Shaping an antibody against the bacterial Rho-binding antiterminator

The surface this antibody covers on the bacterial Rho-binding antiterminator is made of strands, their connecting loops and a neighbouring helix. It mixes charged side chains with aromatic and aliphatic ones. The binder is an Fv, a pair of heavy-chain and light-chain variable domains, each numbered sequentially. All structures and binding changes described here are computed predictions, not experimental observations.

Target sequence: MKPEADQAYIPISCSIHDELLAAVMAKEPCELDCLSESGTMTRICGRIVDVYSRVGAEYLQLEDGTTLRLDRLRKFNGKSVHPA

Starting design: VH: DVQLQESGPSLVKPSQTLSLTCSVTGDSITDDDWSWIRKFPGNRLEYMGYVSYRGYTYYNPSLKSRISITRDTSKNQYYLDLNSVTTEDTATYYCANRFGEYWGQGTLVTVSA VL: DIVLTQSPATLSVTPGNSVSLSCRASQSISKSLHWYQQKSHESPRLLIKAADELESGIPSRFSGSGSGTDFTLSINSVETEDFGMYFCQQSYFKQHTFGGGTKLEIK

The predicted pose of the binder on its target:
Amino acid sequence: MKPEADQAYIPISCSIHDELLAAVMAKEPCELDCLSESGTMTRICGRIVDVYSRVGAEYLQLEDGTTLRLDRLRKFNGKSVHPA
Amino acid sequence: DVQLQESGPSLVKPSQTLSLTCSVTGDSITDDDWSWIRKFPGNRLEYMGYVSYRGYTYYNPSLKSRISITRDTSKNQYYLDLNSVTTEDTATYYCANRFGEYWGQGTLVTVSA
Amino acid sequence: DIVLTQSPATLSVTPGNSVSLSCRASQSISKSLHWYQQKSHESPRLLIKAADELESGIPSRFSGSGSGTDFTLSINSVETEDFGMYFCQQSYFKQHTFGGGTKLEIK
């Protein structure tokens, strides 16, 4: 069981959520730059098939079953999710 | 301490609309996706659909022309409407969050003339 | 639609012995397979999520394994409160589907 890493989850903005949902509808592969649990930036590529909330945190799911908690997302198709 | 409780009629006549309410306490319904699931006689479970934390819906294709799932965030409730029921819709209906961490107690709905 | 096939349909066991329950998916669902227990007149209770993650509050005698198409729920040293129905469920697609269940009963 993963320890409770986040005591206060901060949701992504409505505009970023809308872009992710648009990507789901477009069915196009996306590039996601994410912060790993160790603090290392990694790139994940694939088609986003779902965006959802589960027990207070937001996630996306890729076509291959990979899930990503959205507070770790840093770039979406090269675009920063947060101001640099 | 999230708790879910189904309410609504236990008997519905054929061709009518089955309407159920799920009341959620202990958390806001804007913090999860919320689903309806039913269990037929003979222990077969069917996922009916969900409403997302942002209000978007997904419906089981086999039910798509008859089902509606809505919510009222001010009452912290979400709802099932199933139109044009037949005796084949007799089942125990459960509300649950989308991924099954929390379930209501279930309510038996019988469709009978 | 993803079909989940559970076997056996009924499993008789003497308390204290260990058992394994099988769930097979009609196509790969990665690790998006979850296990529930349902006792008579109760709601389903999540036991294992994501194939092998034990849900909080579930006794450690329960464990899960598998990925892709073949999944197993194991119960070490079955206790009398463990008898009931067990269902697998996939969440890989938005249309979640359930297996037909395995009834665990006293031998």

Each variant is made from, and compared with, the best design so far, called the working design. At first this is the starting design, which cannot be placed reliably on the target.

The first variant makes the swap heavy-chain E101D, in CDR-H3. Predicted affinity improves greatly. The antibody now takes a defined position, with D101 forming a salt bridge to target R54 and resting against R54 and V55. Aspartate is one methylene shorter than glutamate and may hold the same charge at a better distance.

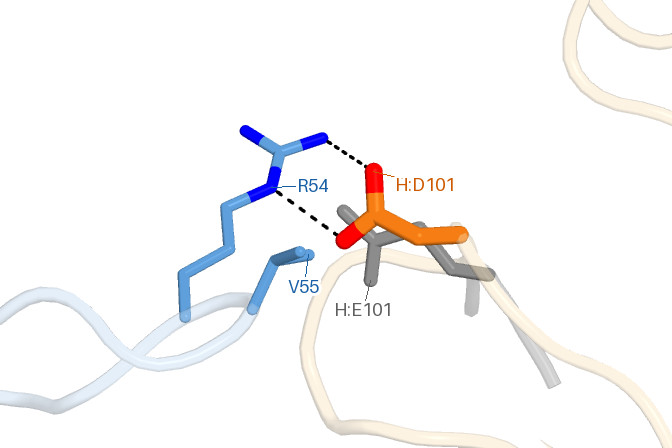
Heavy-chain E101D, with the old side chain in gray, the new one in orange, and target R54 and V55 in blue. Here and below, any dashes link polar atoms that lie close in one sampled model; some don't hold up in repeat predictions, and the text doesn't count them.

With heavy-chain D101M, the binder is expected to bind far less tightly. Uncharged methionine cannot form the salt bridge to target R54, and no dependable binding mode emerges. The working design keeps D101.

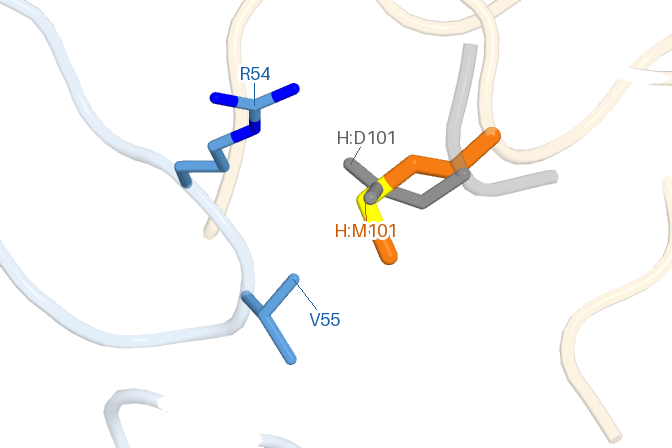
Heavy-chain D101M beside target R54 and V55.

Carrying heavy-chain F99K, also in CDR-H3, the antibody is predicted to be a much weaker binder. F99 lies against target Y52 and R54, whereas the lysine variant has no reliable placement. Losing the ring and bringing a positive charge near an arginine are both plausible causes. F99 stays.

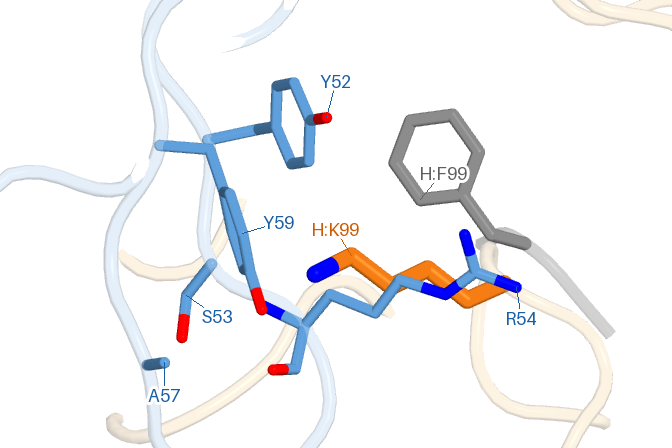
Heavy-chain F99K, overlaid on the earlier design's pose, near target Y52, S53 and R54.

The next variant combines heavy-chain Y53R and D101G with light-chain S30T. Predicted affinity falls sharply. The antibody shifts, and G101 loses the salt bridge to target R54. Heavy-chain R53 gives up the tyrosine's hydrogen bonds to target H17 and E58 for one to the G56 backbone, while light-chain T30 remains peripheral. The missing salt bridge is a likely cause, but the effects cannot be separated. None of these swaps is kept.

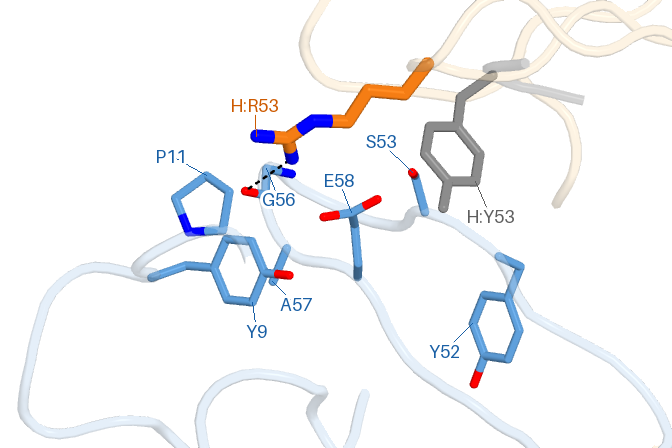
Heavy-chain Y53R among target Y52, S53, G56 and E58.

With heavy-chain Y53N, in CDR-H2, the binder is expected to bind more tightly. Asparagine loses contact with target H17 and Y52 but still touches S53 and hydrogen-bonds to E58. Nearby, heavy-chain D33 rearranges its hydrogen bonds and settles against target S53, perhaps because the smaller residue leaves it room. N53 joins the working design.

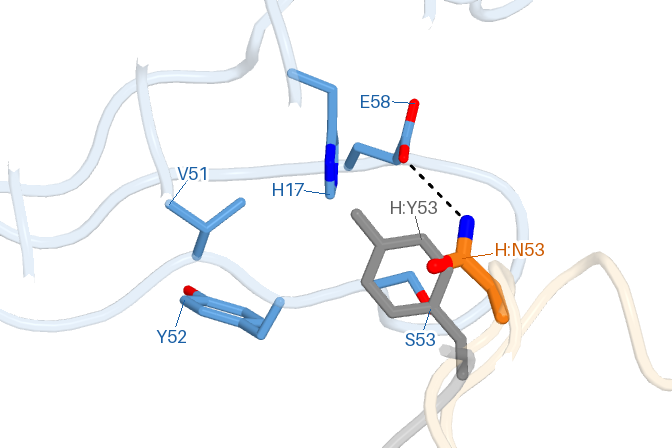
Heavy-chain Y53N with target H17, Y52, S53 and E58.

Carrying heavy-chain D31R, in CDR-H1, the antibody is predicted to be a stronger binder. The main-chain hydrogen bond to target G56 persists, and arginine adds packing against that glycine. No salt bridge appears, so the benefit may come from its longer reach. R31 is carried forward.

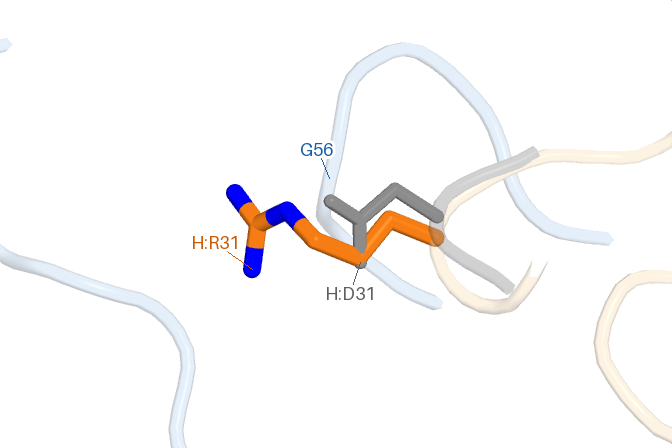
Heavy-chain D31R next to target G56.

Another variant introduces heavy-chain R98K, in CDR-H3. Predicted affinity worsens. Both residues form a salt bridge with target D50, so the contacts do not explain the difference. The working design is unchanged.

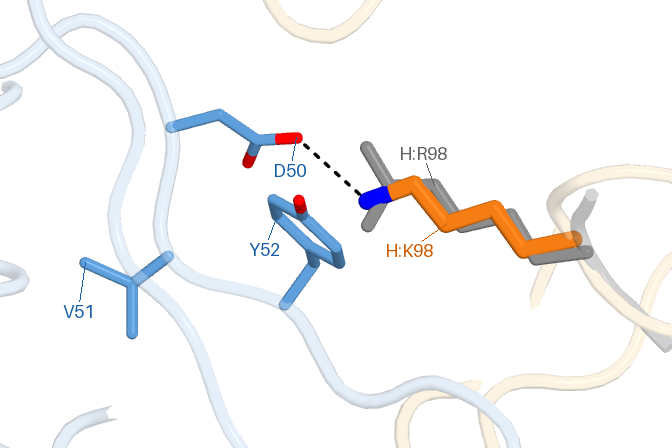
Heavy-chain R98K near target D50, V51 and Y52.

With heavy-chain R98K plus light-chain Y92L and K94R, the binder is expected to bind more tightly. The old CDR-L3 residues only graze the target. Now L92 fits against target Q61 and E63 and hydrogen-bonds to Q61 through its backbone, while R94 lies against target V24 and D50. Heavy-chain K98 keeps the salt bridge and also touches target Y52. Since R98K alone is unfavorable, the light-chain pair probably supplies the gain, though neither member is tested alone. All three swaps enter the working design.

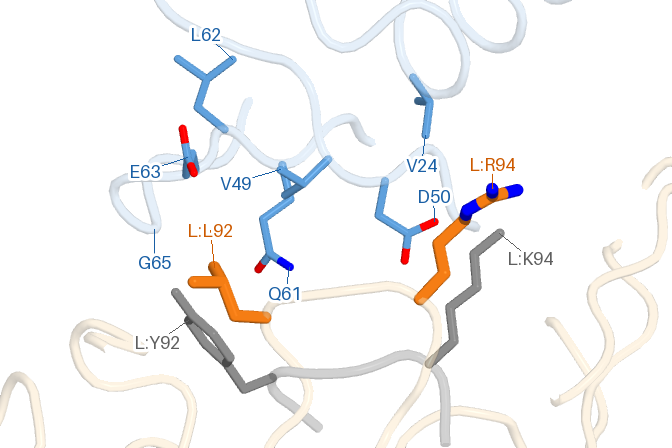
Light-chain Y92L and K94R with target V24, D50, Q61 and E63.

Carrying heavy-chain F99L, the antibody is predicted to be a weaker binder. Leucine still meets target Y52 and R54, but light-chain hydrogen bonds to target Q61 and D64 disappear as the heavy chain gains others. A flat ring may seat the whole interface better than a branched side chain. F99 is retained.

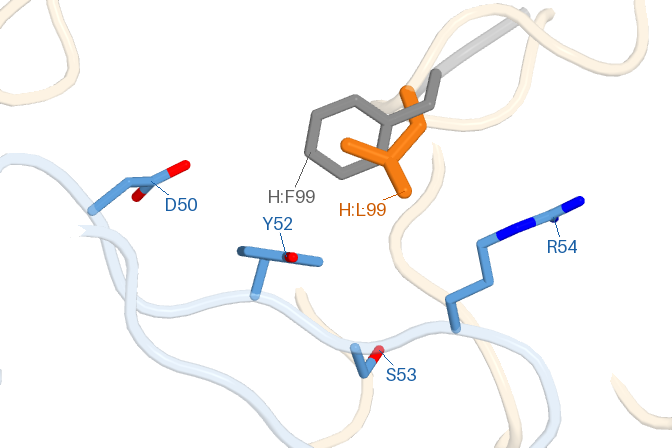
Heavy-chain F99L beside target Y52 and R54.

The next swap is heavy-chain D33S, in CDR-H1. Predicted affinity declines. Serine hydrogen-bonds to target S53, as aspartate does, but no longer fits snugly against Y52 and S53. New hydrogen bonds nearby apparently fail to compensate, and D33 stays.

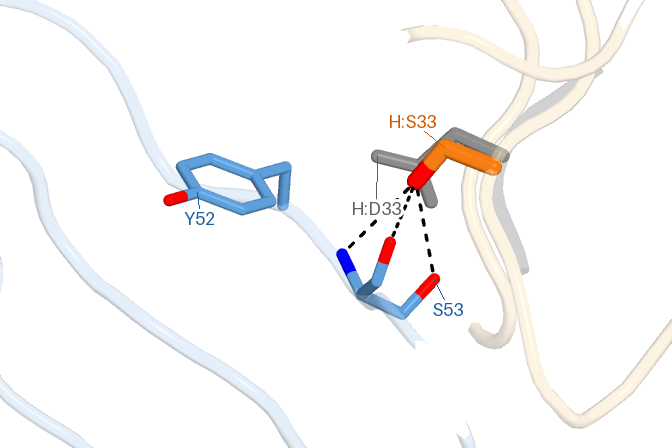
Heavy-chain D33S with target Y52 and S53.

With heavy-chain Y56L, in CDR-H2, the binder is expected to bind about as tightly. Tyrosine rests on H17 and L21 of the target helix and hydrogen-bonds to D18, while leucine merely brushes H17 and L21. These contacts seem to contribute little overall. The working design keeps Y56.

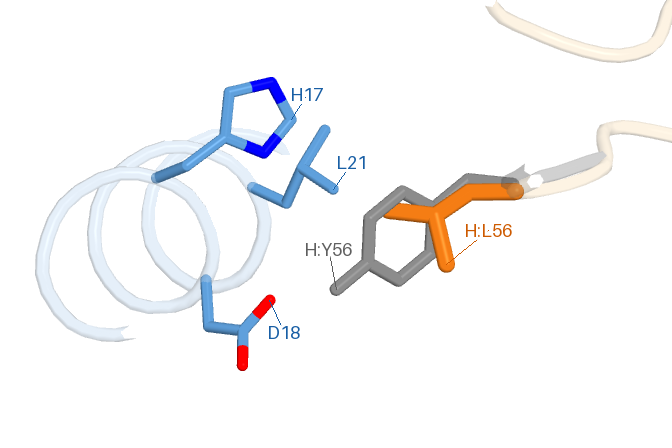
Heavy-chain Y56L near target H17, D18 and L21.

Carrying light-chain S30A, in CDR-L1, the antibody is predicted to bind much like the working design. Removing the hydroxyl removes a hydrogen bond to the backbone of target D64, a bond that water could plausibly replace at little cost. The swap is not adopted.

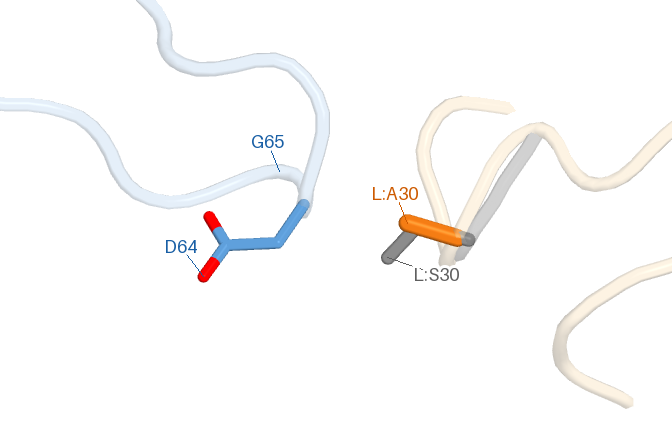
Light-chain S30A beside target D64 and G65.

A further variant makes the swap heavy-chain N53Q. Predicted affinity drops steeply. Asparagine contacts target S53 and E58, but with glutamine the complex cannot be modelled with confidence. The longer side chain may misplace its amide. Bulk alone is an unlikely explanation, since the larger tyrosine can be accommodated here. N53 stays.

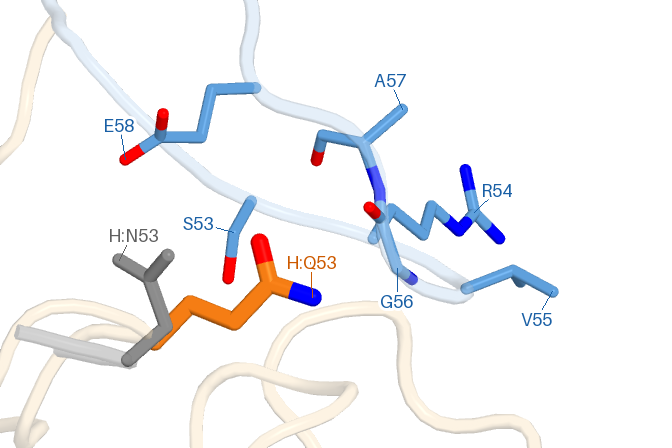
Heavy-chain N53Q, overlaid on the earlier design's pose, near target S53 and E58.

With heavy-chain R54P, in CDR-H2, the binder is expected to bind far less tightly. This arginine forms a salt bridge with target E58, leans on H17 and hydrogen-bonds to the I12 backbone. Proline makes no lasting contact and may also distort the loop. The arginine is retained.

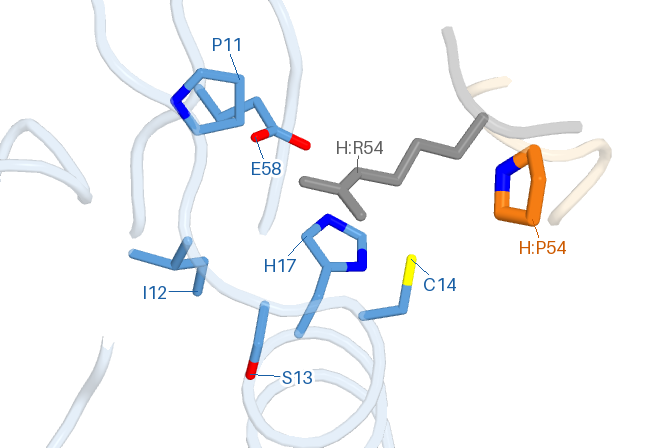
Heavy-chain R54P with target I12, H17 and E58.

Carrying heavy-chain D32Y and D101E with light-chain R94N, the antibody is predicted to be a weaker binder. Heavy-chain Y32 trades a backbone hydrogen bond to target S53 for contact with V55, and E101 preserves the salt bridge to target R54. Light-chain N94 leaves target V24 and D50 for a main-chain bond with V49, and light-chain bonds to target Q61 and D64 vanish. No single swap can be blamed, and none is kept.

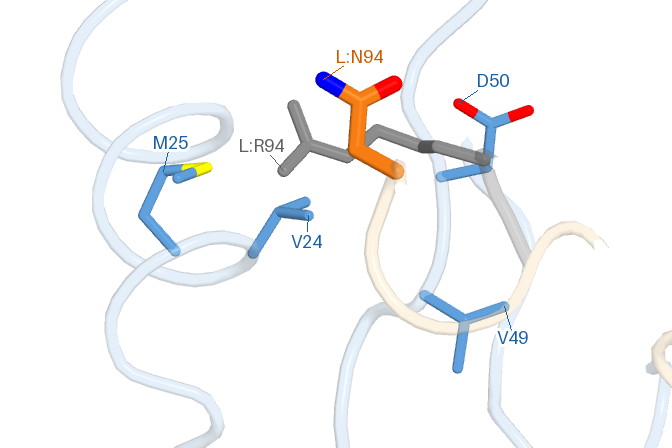
Light-chain R94N near target V24, V49 and D50.

Another variant introduces heavy-chain R54D. Predicted affinity worsens greatly. An acid replaces the arginine that pairs with target E58, and the antibody's position becomes uncertain. Repulsion may contribute, but proline also fares badly, suggesting that loss of the arginine's contacts is the shared cause. The swap is discarded.

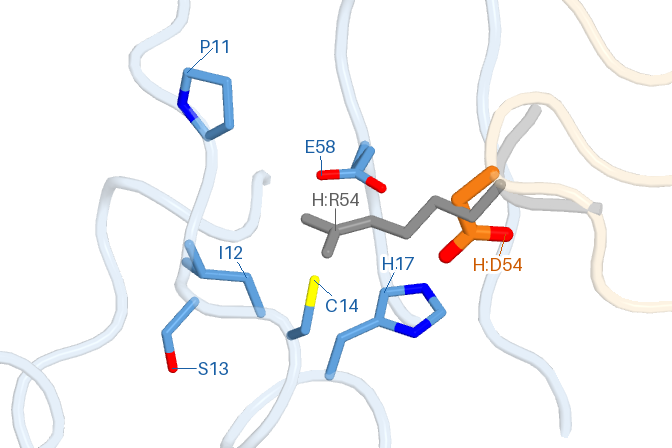
Heavy-chain R54D, overlaid on the earlier design's pose, near target I12, H17 and E58.

The best design overall carries heavy-chain D31R, Y53N, R98K and E101D with light-chain Y92L and K94R. It has a confidently modelled interface and is predicted to bind far better than the start.

Final design: VH: DVQLQESGPSLVKPSQTLSLTCSVTGDSITRDDWSWIRKFPGNRLEYMGYVSNRGYTYYNPSLKSRISITRDTSKNQYYLDLNSVTTEDTATYYCANKFGDYWGQGTLVTVSA VL: DIVLTQSPATLSVTPGNSVSLSCRASQSISKSLHWYQQKSHESPRLLIKAADELESGIPSRFSGSGSGTDFTLSINSVETEDFGMYFCQQSLFRQHTFGGGTKLEIK

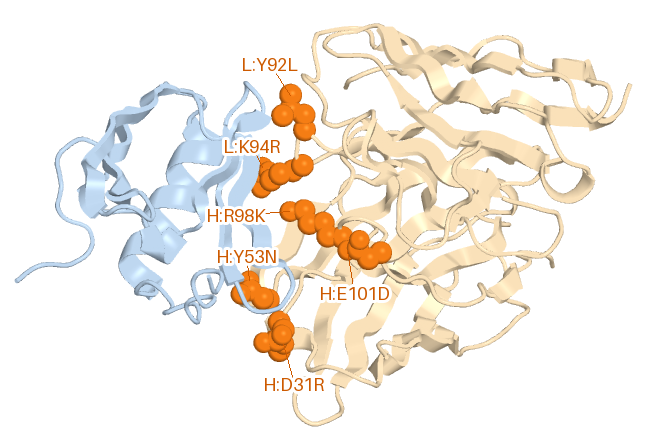
The final complex, with the target in pale blue, the binder in pale orange, and side chains that differ from the start as orange spheres.

The predictions favor a binder that grips the target from D50 to E58 with complementary charges: heavy-chain D101, a short acid, for target R54, heavy-chain R54 for target E58, and a basic residue at heavy-chain 98 for target D50. Around these, they favor an aromatic ring at heavy-chain 99 against target Y52 and R54, compact polar heavy-chain D33 and N53 at target S53, and heavy-chain R31 reaching target G56. Light-chain L92 and R94 together extend the interface to target Q61, E63 and V24, while heavy-chain 56 and light-chain 30 tolerate the swaps tried. In the heavy chain, the predictions argue against removing the charge at 54 or 101, replacing the ring at 99, trimming D33 to serine or lengthening N53 to glutamine.